The site considered here, on a bacterial DUF3768 domain-containing protein, poses a mixed chemical problem. It presents backbone groups that need hydrogen-bond partners when water is displaced, along with aromatic and aliphatic side chains, an arginine and an acidic loop. An antibody Fv has to accommodate these features together, using loops whose shapes depend on one another. All structures and binding outcomes described here are computed, not measured.

Target sequence: MLTTHNPAKIAALNDAARKSFSGCRVYMTPGVQALYQTQAIAARVQAYDDFNQRNDPYGEHDFGSFEFCGETIFWKIEYYDLDFQMHSLDPSDPDITARVLTIMLGHEY

Starting Fv: VH: EVQLVESGAEVKKPGSSVKVSCKASGYTFNDYIDHWVRQAPGQGLEWMGGIQPILDLAYYAQKFQGRVTITADESTSTAYMELSSLRSEDTAVYYCARTENPLEWKFDVWGQGTTVTVSS VL: QSALTQPASVSGSLGQSVTISCTGTSSDVGRYNRVSWYQQHPGKAPNLMIYETNRASGVSNRFSGSKSGNTASLTISGLQAEDEADYYCSSDASPNSVVFGGGTKLTVL

Predicted complex (target, then binder):
């Protein structure tokens, strides 16, 4: 691993970005778009709070899933450097980290 | 044939609002972000904000926060920028332009520009 | 105030080469690796010329982009009269915002 993580700080940054769509770029896959329920799905992603040891073992709040109208929806926050070429060296530092929140179907993961 | 066509020139009084439209054609509207960039006479380009239509997700430059509203109508492939509480300093050409989401934010297609004149 | 600094003007003779710089501030370190360049003739909309180091579709190979550290450069070789225009750089300022440089007027002598 590159550095000592601060999972609580990372989770706070991820939660803020996910809830507001303001600290990340948001991408919705064509598969999710084809459900024609994008506003409702986005709202469910923003309201997501079902983190536990099994689905969030590192406590970063960077991934989740839920059922929506018979489909499984995944969301994930990825941490890039500011050039979008590699992983961020420190996801707890927003000054060197670009976040991309992707909303996708479960089978697109 | 990819193009953005903006609504016509406007003359407005101080304190009023203006709403400029930007109709997209030749591409899938929801795959792109629609941005608004203005240019006062003799001045440079100034980014105002943009919208991701698929999510109805708008972004605003801090300078314009609270005065600008950017919306999109997916059914007509049209974006709108409304600027309220107009002042003489808002006299400018207003451009719409697009970028591809999420990784490549380059403005590859521009509207022709809409001249807004604010005068008493 | 723009966070991207360009010279106000540059000039060159027909057939010569010119270079226009675009420099980010220290607060924007890393954010200006992804610079785009736009040409604007009087009364016309801006036109994308270069993104990062790639030419936009239909742009002459007389135009090239490069970067070194926190400075991006647009080089125009074989200057022609129609190259006389204003040139703007742009880059990401935050996850969901853009900044333009102040612009450079190119005069062809």
């Amino acid at each position: 691993m590159l550095t000592t993580h601060n999972p609580a700080k990372i989770a706070a940054l991820n939660d803020a970005a996910r809830k507001s769509f303001s600290g990340c770029r948001v991408y919705m896959t064509p598969g999710v778009q084809a459900l024609y329920q994008t506003q409702a799905i986005a709202a469910r992603v923003q309201a997501y709070d079902d983190f536990n040891q099994r689905n969030d073992p590192y406590g970063e709040h960077d991934f989740g899933s839920f059922e929506f109208c018979g489909e499984t929806i995944f969301w994930k926050i990825e941490y890039y450097d500011l050039d979008f070429q590699m992983h961020s060296l420190d996801p707890s530092d927003p000054d060197i980290t670009a976040r991309v929140l992707t909303i996708m179907l479960g089978h697109e993961y | 044939e990819v193009q953005l066509v903006e609504s016509g020139a406007e003359v407005k009084k101080p304190g009023s609002s203006v709403k400029v439209s930007c109709k997209a054609s030749g591409y899938t509207f929801n795959d792109y972000i629609d941005h608004w960039v203005r240019q006062a006479p003799g001045q440079g380009l100034e980014w105002m904000g943009g919208i991701q239509p698929i999510l109805d997700l708008a972004y605003y430059a801090q300078k314009f926060q609270g005065r600008v509203t950017i919306t999109a109508d997916e059914s007509t492939s049209t974006a709108y920028m409304e600027l309220s509480s107009l002042r003489s300093e808002d006299t400018a050409v207003y451009y719409c332009a697009r970028t591809e989401n999420p990784l490549e934010w380059k403005f590859d297609v521009w509207g022709q520009g809409t001249t807004v004149t604010v005068s008493s | 105030q723009s966070a991207l600094t360009q010279p106000a003007s540059v000039s060159g003779s027909l057939g010569q080469s010119v270079t226009i710089s675009c420099t980010g501030t220290s607060s924007d370190v890393g954010r200006y690796n992804r610079v785009s360049w736009y040409q604007q003739h009087p009364g016309k909309a801006p036109n994308l010329m270069i993104y990062e180091t790639n030419r936009a579709s239909g742009v002459s190979n007389r135009f090239s982009g490069s970067k070194s550290g926190n400075t991006a450069s647009l080089t125009i070789s074989g200057l022609q009269a129609e190259d006389e225009a204003d040139y703007y750089c742009s880059s990401d300022a935050s996850p969901n915002s853009v900044v333009f440089g102040g612009g450079t007027k190119l005069t062809v002598l």

Numbering is sequential along each chain. Binder residues carry the prefix VH or VL, and unprefixed residues belong to the target. In the starting model, CDR-H2 lies against F21, V26, M28 and the helical residues Q33, T38 and Q39. CDR-H3 and CDR-L3 meet around R25, which forms a salt bridge with VL D92, while CDR-L1 covers D83 and F84. Each variant makes one swap in the working design, the best sequence so far, which is initially the starting Fv.

## Variant 1: VH N101S

VH N101, in CDR-H3, hydrogen-bonds to the backbone of V26. Once VH N101S is in the sequence, affinity is predicted to be lower. The serine holds no lasting contact, and V100 passes from VH P102 to VH L103. Serine is probably too short to keep the bond and offers nothing in its place. The swap is dropped.

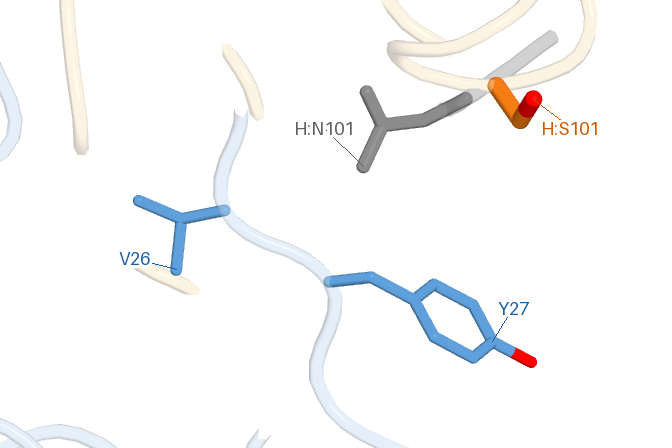
VH N101S near V26 and Y27, with the old side chain in gray, the new one in orange and target residues in blue. The close-ups each come from a single predicted structure, whose polar contacts are dashed; the description keeps to bonds found in a majority of the models.

## Variant 2: VL N96S

In CDR-L3, VL N96 hydrogen-bonds to the backbone of C24. VL N96S probably impairs binding severely, according to the prediction. The Fv no longer has a reliable placement, so new contacts cannot be assigned. A shorter polar side chain may fail to reach the target backbone, leaving the loop without an anchor. The asparagine stays.

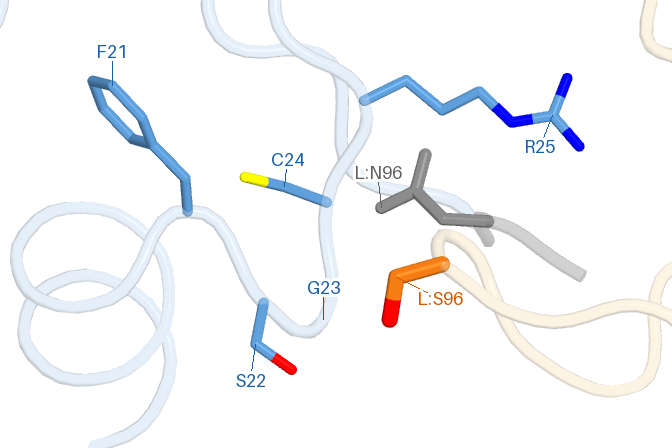
VL N96S beside the target segment from F21 to R25.

## Variant 3: VH N101M

VH N101M replaces the amide that bonds to the V26 backbone with a longer, nonpolar side chain. Compared with the working design, this variant shows essentially no change in predicted affinity. The methionine rests against R25 and Y27, and R25 also gains contacts with VH L103 and VL N96. Meanwhile VH W105 leaves R25, VH P102 leaves V100, and VL N33 loses its bond to D83. The gains appear to balance the losses, and the swap is not retained.

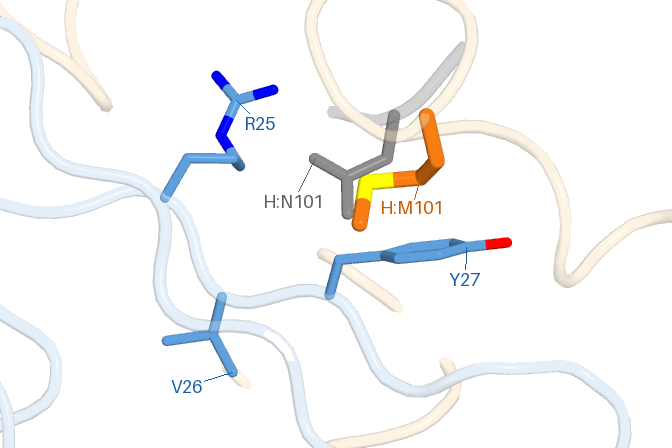
VH N101M with target residues R25, V26 and Y27.

## Variant 4: VL N33H

VL N33, in CDR-L1, lies against D83 and hydrogen-bonds to it. After VL N33H, modelled binding is greatly reduced. The histidine engages D83 only through its own backbone. Farther away, VH N101 loses its bond to V26 and VL P95 parts from C24. The bulkier ring may be unable to reproduce the amide's geometry, shifting the neighbouring loops as well. The working design is unchanged.

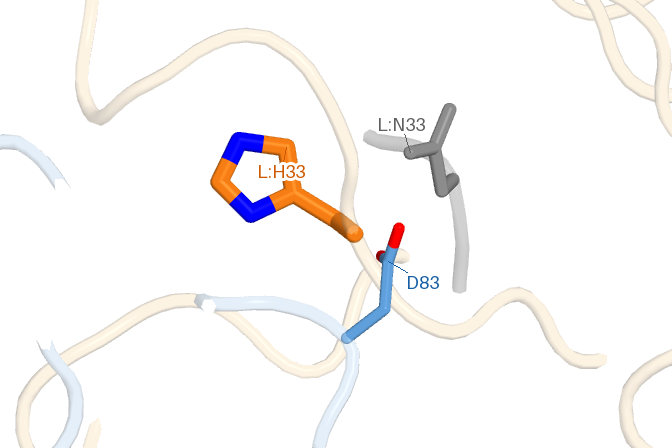
VL N33H next to target D83.

## Variant 5: VH L55Q

The side chain of VH L55, in CDR-H2, sits against V26 and M28, while its backbone bonds to Q39. Were the binder to take on VH L55Q, the expected result would be a large loss of binding. No dependable arrangement of the complex emerges. A likely cause is the cost of burying a polar amide against valine and methionine, and the leucine is kept.

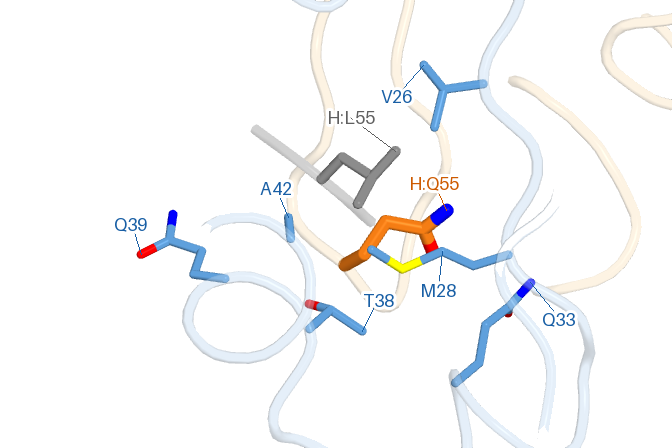
VH L55Q among target residues V26, M28, Q33, T38, Q39 and A42.

## Variant 6: VL P95W

VL P95, in CDR-L3, fits against G23 and C24, and its backbone hydrogen-bonds to R25. With VL P95W in place, affinity is predicted to be much lower. The position of the Fv becomes uncertain. Tryptophan is probably too large for so close an approach, and removing proline also frees the loop backbone, although this variant cannot separate the two effects. The swap is discarded.

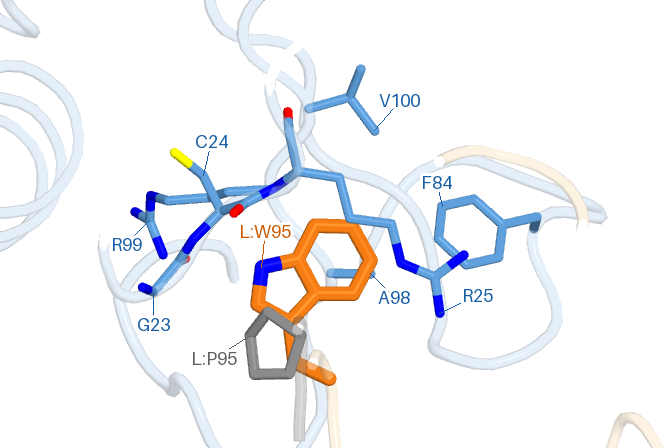
VL P95W with target residues including G23, C24, R25, F84 and V100.

## Variant 7: VL N96F

VL N96F puts an aromatic ring where the CDR-L3 asparagine bonds to the C24 backbone. The swap probably impairs binding heavily, as computed, and it yields no trustworthy bound structure. Phenylalanine adds bulk and cannot make the side-chain hydrogen bond. Taken with the serine variant, this suggests a need for both a polar tip and a length near that of asparagine, which again stays.

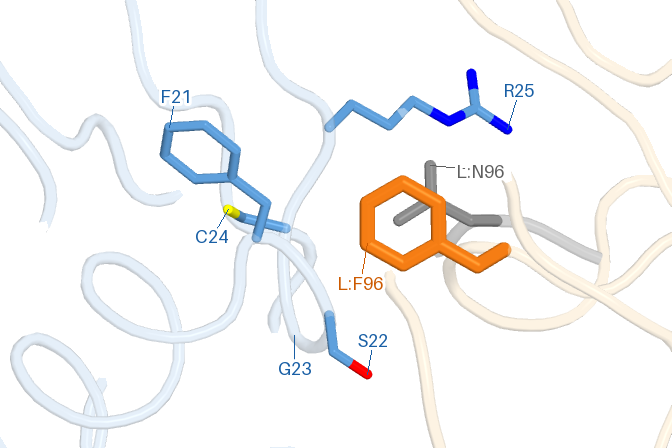
VL N96F, laid onto the earlier design's pose, beside target residues F21 to R25.

## Variant 8: VL G30A

VL G30, in CDR-L1, only grazes L82. Relative to the working design, the binder carrying VL G30A shows about the same predicted affinity. The alanine likewise just brushes L82, although neighbouring VL R31 now leans on that residue. This edge of the interface seems to have room for a methyl group without rewarding it, and glycine is retained.

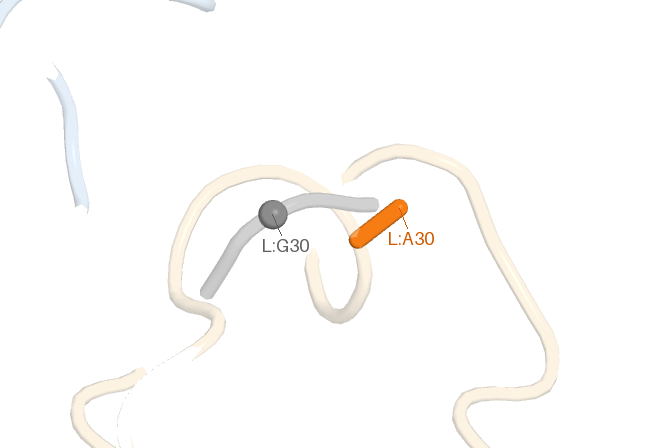
VL G30A, with no target residue near enough to be drawn.

## Variant 9: VH L57Y

VH L57, in CDR-H2, makes nonpolar contact with F21 and V26. Binding after VH L57Y is predicted to be reduced. The tyrosine keeps F21 but not V26, and VH Q52 loses its hydrogen bond to the V26 backbone. New packing of VH L55 against F21 and VL R31 against L82 evidently does not compensate. The rigid ring may hold CDR-H2 away from the target strand. The swap is set aside.

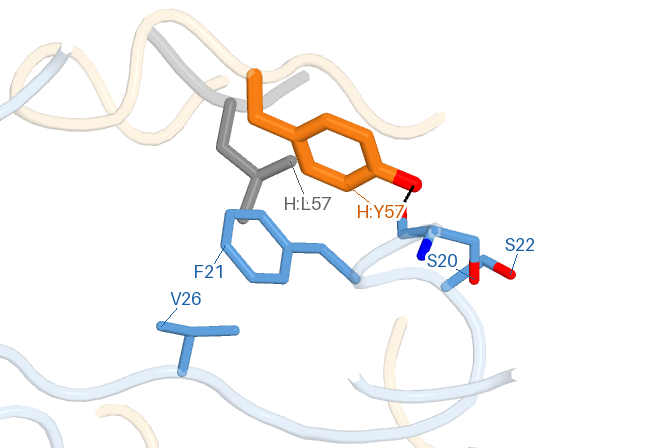
VH L57Y with target residues S20, F21, S22 and V26.

## Variant 10: VH L55T

VH L55T places a small, branched alcohol where leucine covers V26 and M28. If the binder took on this swap, the predicted result would be a steep loss of binding. The model gives no settled complex to inspect. Threonine and glutamine differ in shape, but both are more polar than leucine, so this patch probably requires hydrophobic cover. Leucine remains.

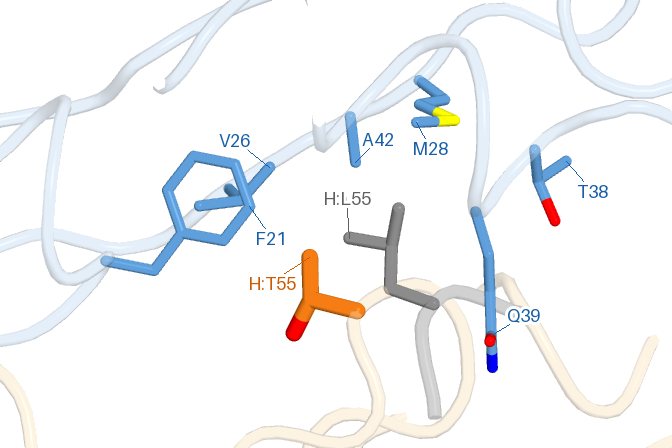
VH L55T amid target residues F21, V26, M28, T38, Q39 and A42.

## Variant 11: VH W105F

VH W105, in CDR-H3, lies against R25. Once VH W105F is introduced, affinity is expected to fall. The phenylalanine has no persistent target contact, the backbones of VH P102 and VL P95 lose their bonds to R25, and VH N101 releases V26. Some contacts appear elsewhere, including a bond from VH D31 to Q33. The broader indole plausibly holds the arginine in position for its other partners, and tryptophan is kept.

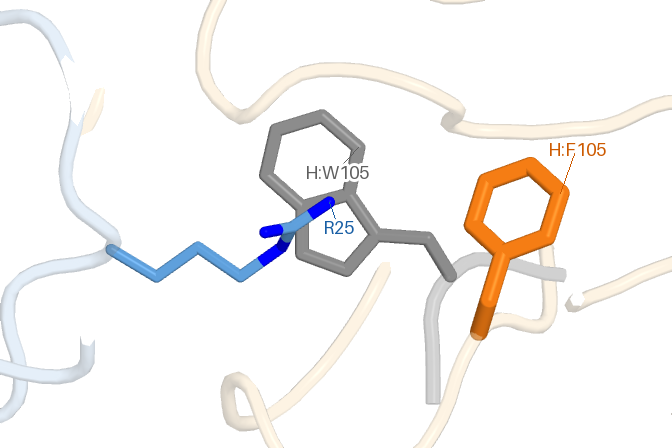
VH W105F beside target R25.

## Variant 12: VL G30R

VL G30R adds a long, cationic side chain where glycine lightly touches L82. By prediction, the swap probably impairs binding. The arginine meets D81 and forms a salt bridge, and VL R31 reaches L82, but VH N101 loses its bond to V26 and VH P102 leaves V100. An ion pair at the solvated rim may be worth too little to offset disturbance nearer the centre. The swap is not carried forward.

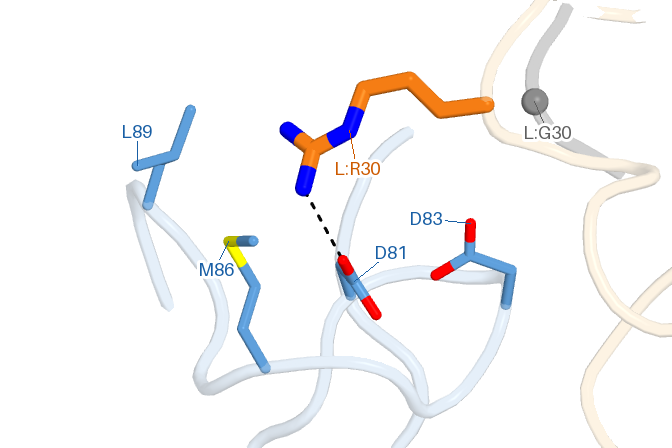
VL G30R with target residues D81, D83, M86 and L89.

## Variant 13: VH N101K

VH N101K exchanges the amide bonded to the V26 backbone for a charged amine. Against the working design, this variant shows a large loss of computed affinity, and its binding mode is unresolved. Since methionine is tolerated here, length alone is an unlikely explanation. Burying a positive charge near R25 is the more plausible difficulty. The working design keeps its asparagine.

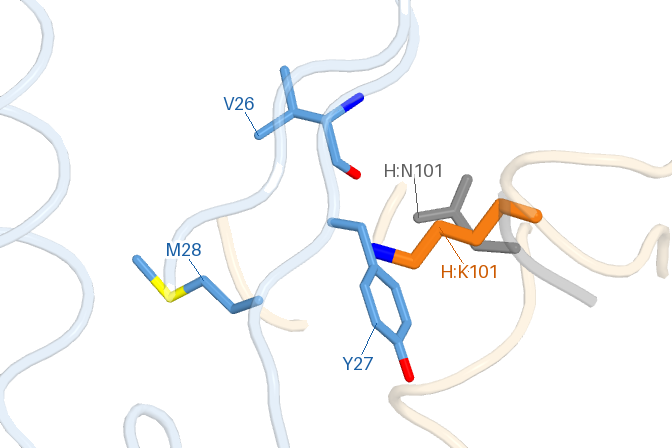
VH N101K alongside target residues V26, Y27 and M28.

## Variant 14: VH F29S

VH F29, in CDR-H1, has no sustained contact with the target. After VH F29S, predicted binding is improved. The serine itself merely skims Q33, but hydrogen bonds form nearby: the VH N30 backbone to Q33, VH D31 to the M28 backbone, and the VH P53 backbone to Q39. In exchange, VH N101 gives up its bond to V26, and VH P102 loses its bond to R25 and its packing against V100. The effect is probably indirect, with removal of the large ring letting CDR-H1 and CDR-H2 settle differently. This variant becomes the working design.

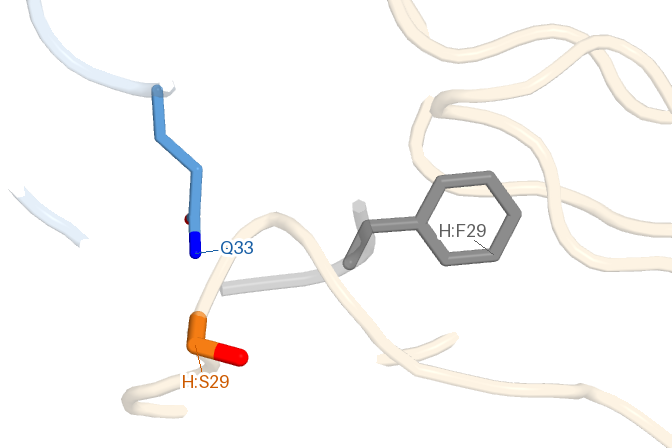
VH F29S near target Q33, with the old binder laid onto the new pose.

## Variant 15: VL N96D

In the working design, VL N96 now hydrogen-bonds to the backbone of both G23 and C24. Were the binder to take on VL N96D, the modelled result would be an improvement in binding. The aspartate keeps the G23 bond, gives up C24, and both touches and hydrogen-bonds to S22. A bond from the VH L103 backbone to R25 is lost. Unlike serine or phenylalanine, aspartate preserves the size of asparagine, and its carboxylate likely suits the backbone NH and hydroxyl donors of this loop. The swap joins VH F29S in the working design.

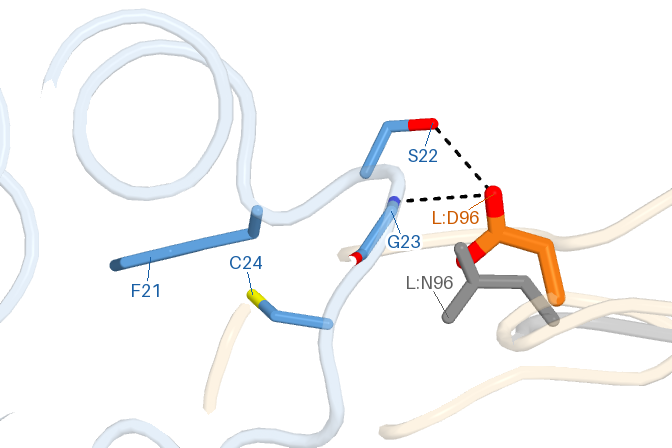
VL N96D with target residues F21, S22, G23 and C24.

## Variant 16: VH L57K

At this stage VH L57 touches only F21. Once VH L57K is in the sequence, affinity is predicted to be higher. The lysine still lies against F21 and adds hydrogen bonds to S22 and the S20 backbone. VL D96 loses its own bond to S22, the VH I54 backbone loses its bond to T38, and VL R31 leaves L82. Lysine's flexible hydrocarbon stem seems to stand in for leucine while its amine reaches polar groups, a combination that the rigid tyrosine did not achieve in the starting design. The swap is kept.

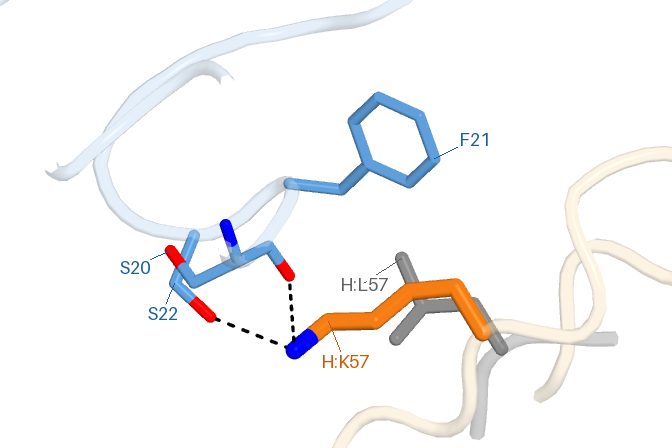
VH L57K with target residues S20, F21 and S22.

## The resulting design and what the target favors

The best design overall carries VH F29S/VL N96D/VH L57K and is predicted to bind far better than the starting Fv, with a confidently modelled interface.

Final Fv: VH: EVQLVESGAEVKKPGSSVKVSCKASGYTSNDYIDHWVRQAPGQGLEWMGGIQPILDKAYYAQKFQGRVTITADESTSTAYMELSSLRSEDTAVYYCARTENPLEWKFDVWGQGTTVTVSS VL: QSALTQPASVSGSLGQSVTISCTGTSSDVGRYNRVSWYQQHPGKAPNLMIYETNRASGVSNRFSGSKSGNTASLTISGLQAEDEADYYCSSDASPDSVVFGGGTKLTVL

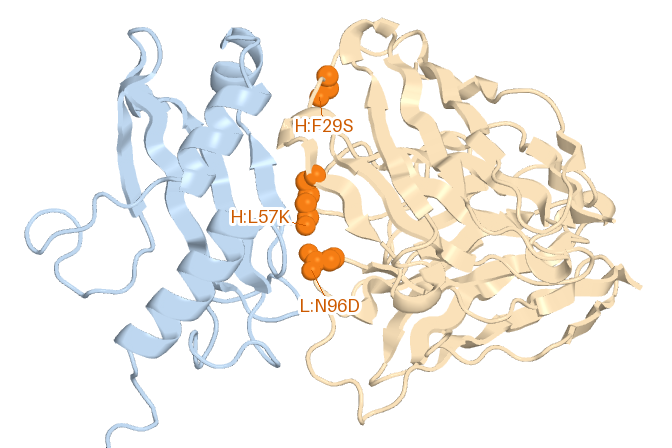
The whole final complex, with the target in pale blue, the binder in pale orange and the side chains changed by VH F29S/VL N96D/VH L57K as orange spheres.

The predictions favor a binder that surrounds R25, with a broad aromatic ring at VH 105 and a compact proline at VL 95. VL D92 supplies the countercharge and VH L103 covers R25, Y27 and V100, although neither is tested by a swap. The same caveat applies to VH Q52 on the V26 backbone, VH I54 against M28, Q33 and T38, and VL Y32 and VL R34 around F84.

Beside V26 and F21, the models favor a hydrophobic leucine at VH 55. The loop from S20 to C24 is best served by polar groups of suitable reach, namely aspartate at VL 96 and lysine at VH 57. Serine at VH 29 appears to help by letting nearby residues make hydrogen bonds.

The same predictions argue against polar residues at VH 55, bulky rings at VL 95, VL 96 or VH 57, histidine at VL 33, and shortened side chains at VL 96, VH 101 or VH 105. They also disfavor positive charge at VH 101 or VL 30. The latter is predicted to weaken binding despite forming a salt bridge, so a new contact on this target has to be weighed against what the rest of the interface gives up.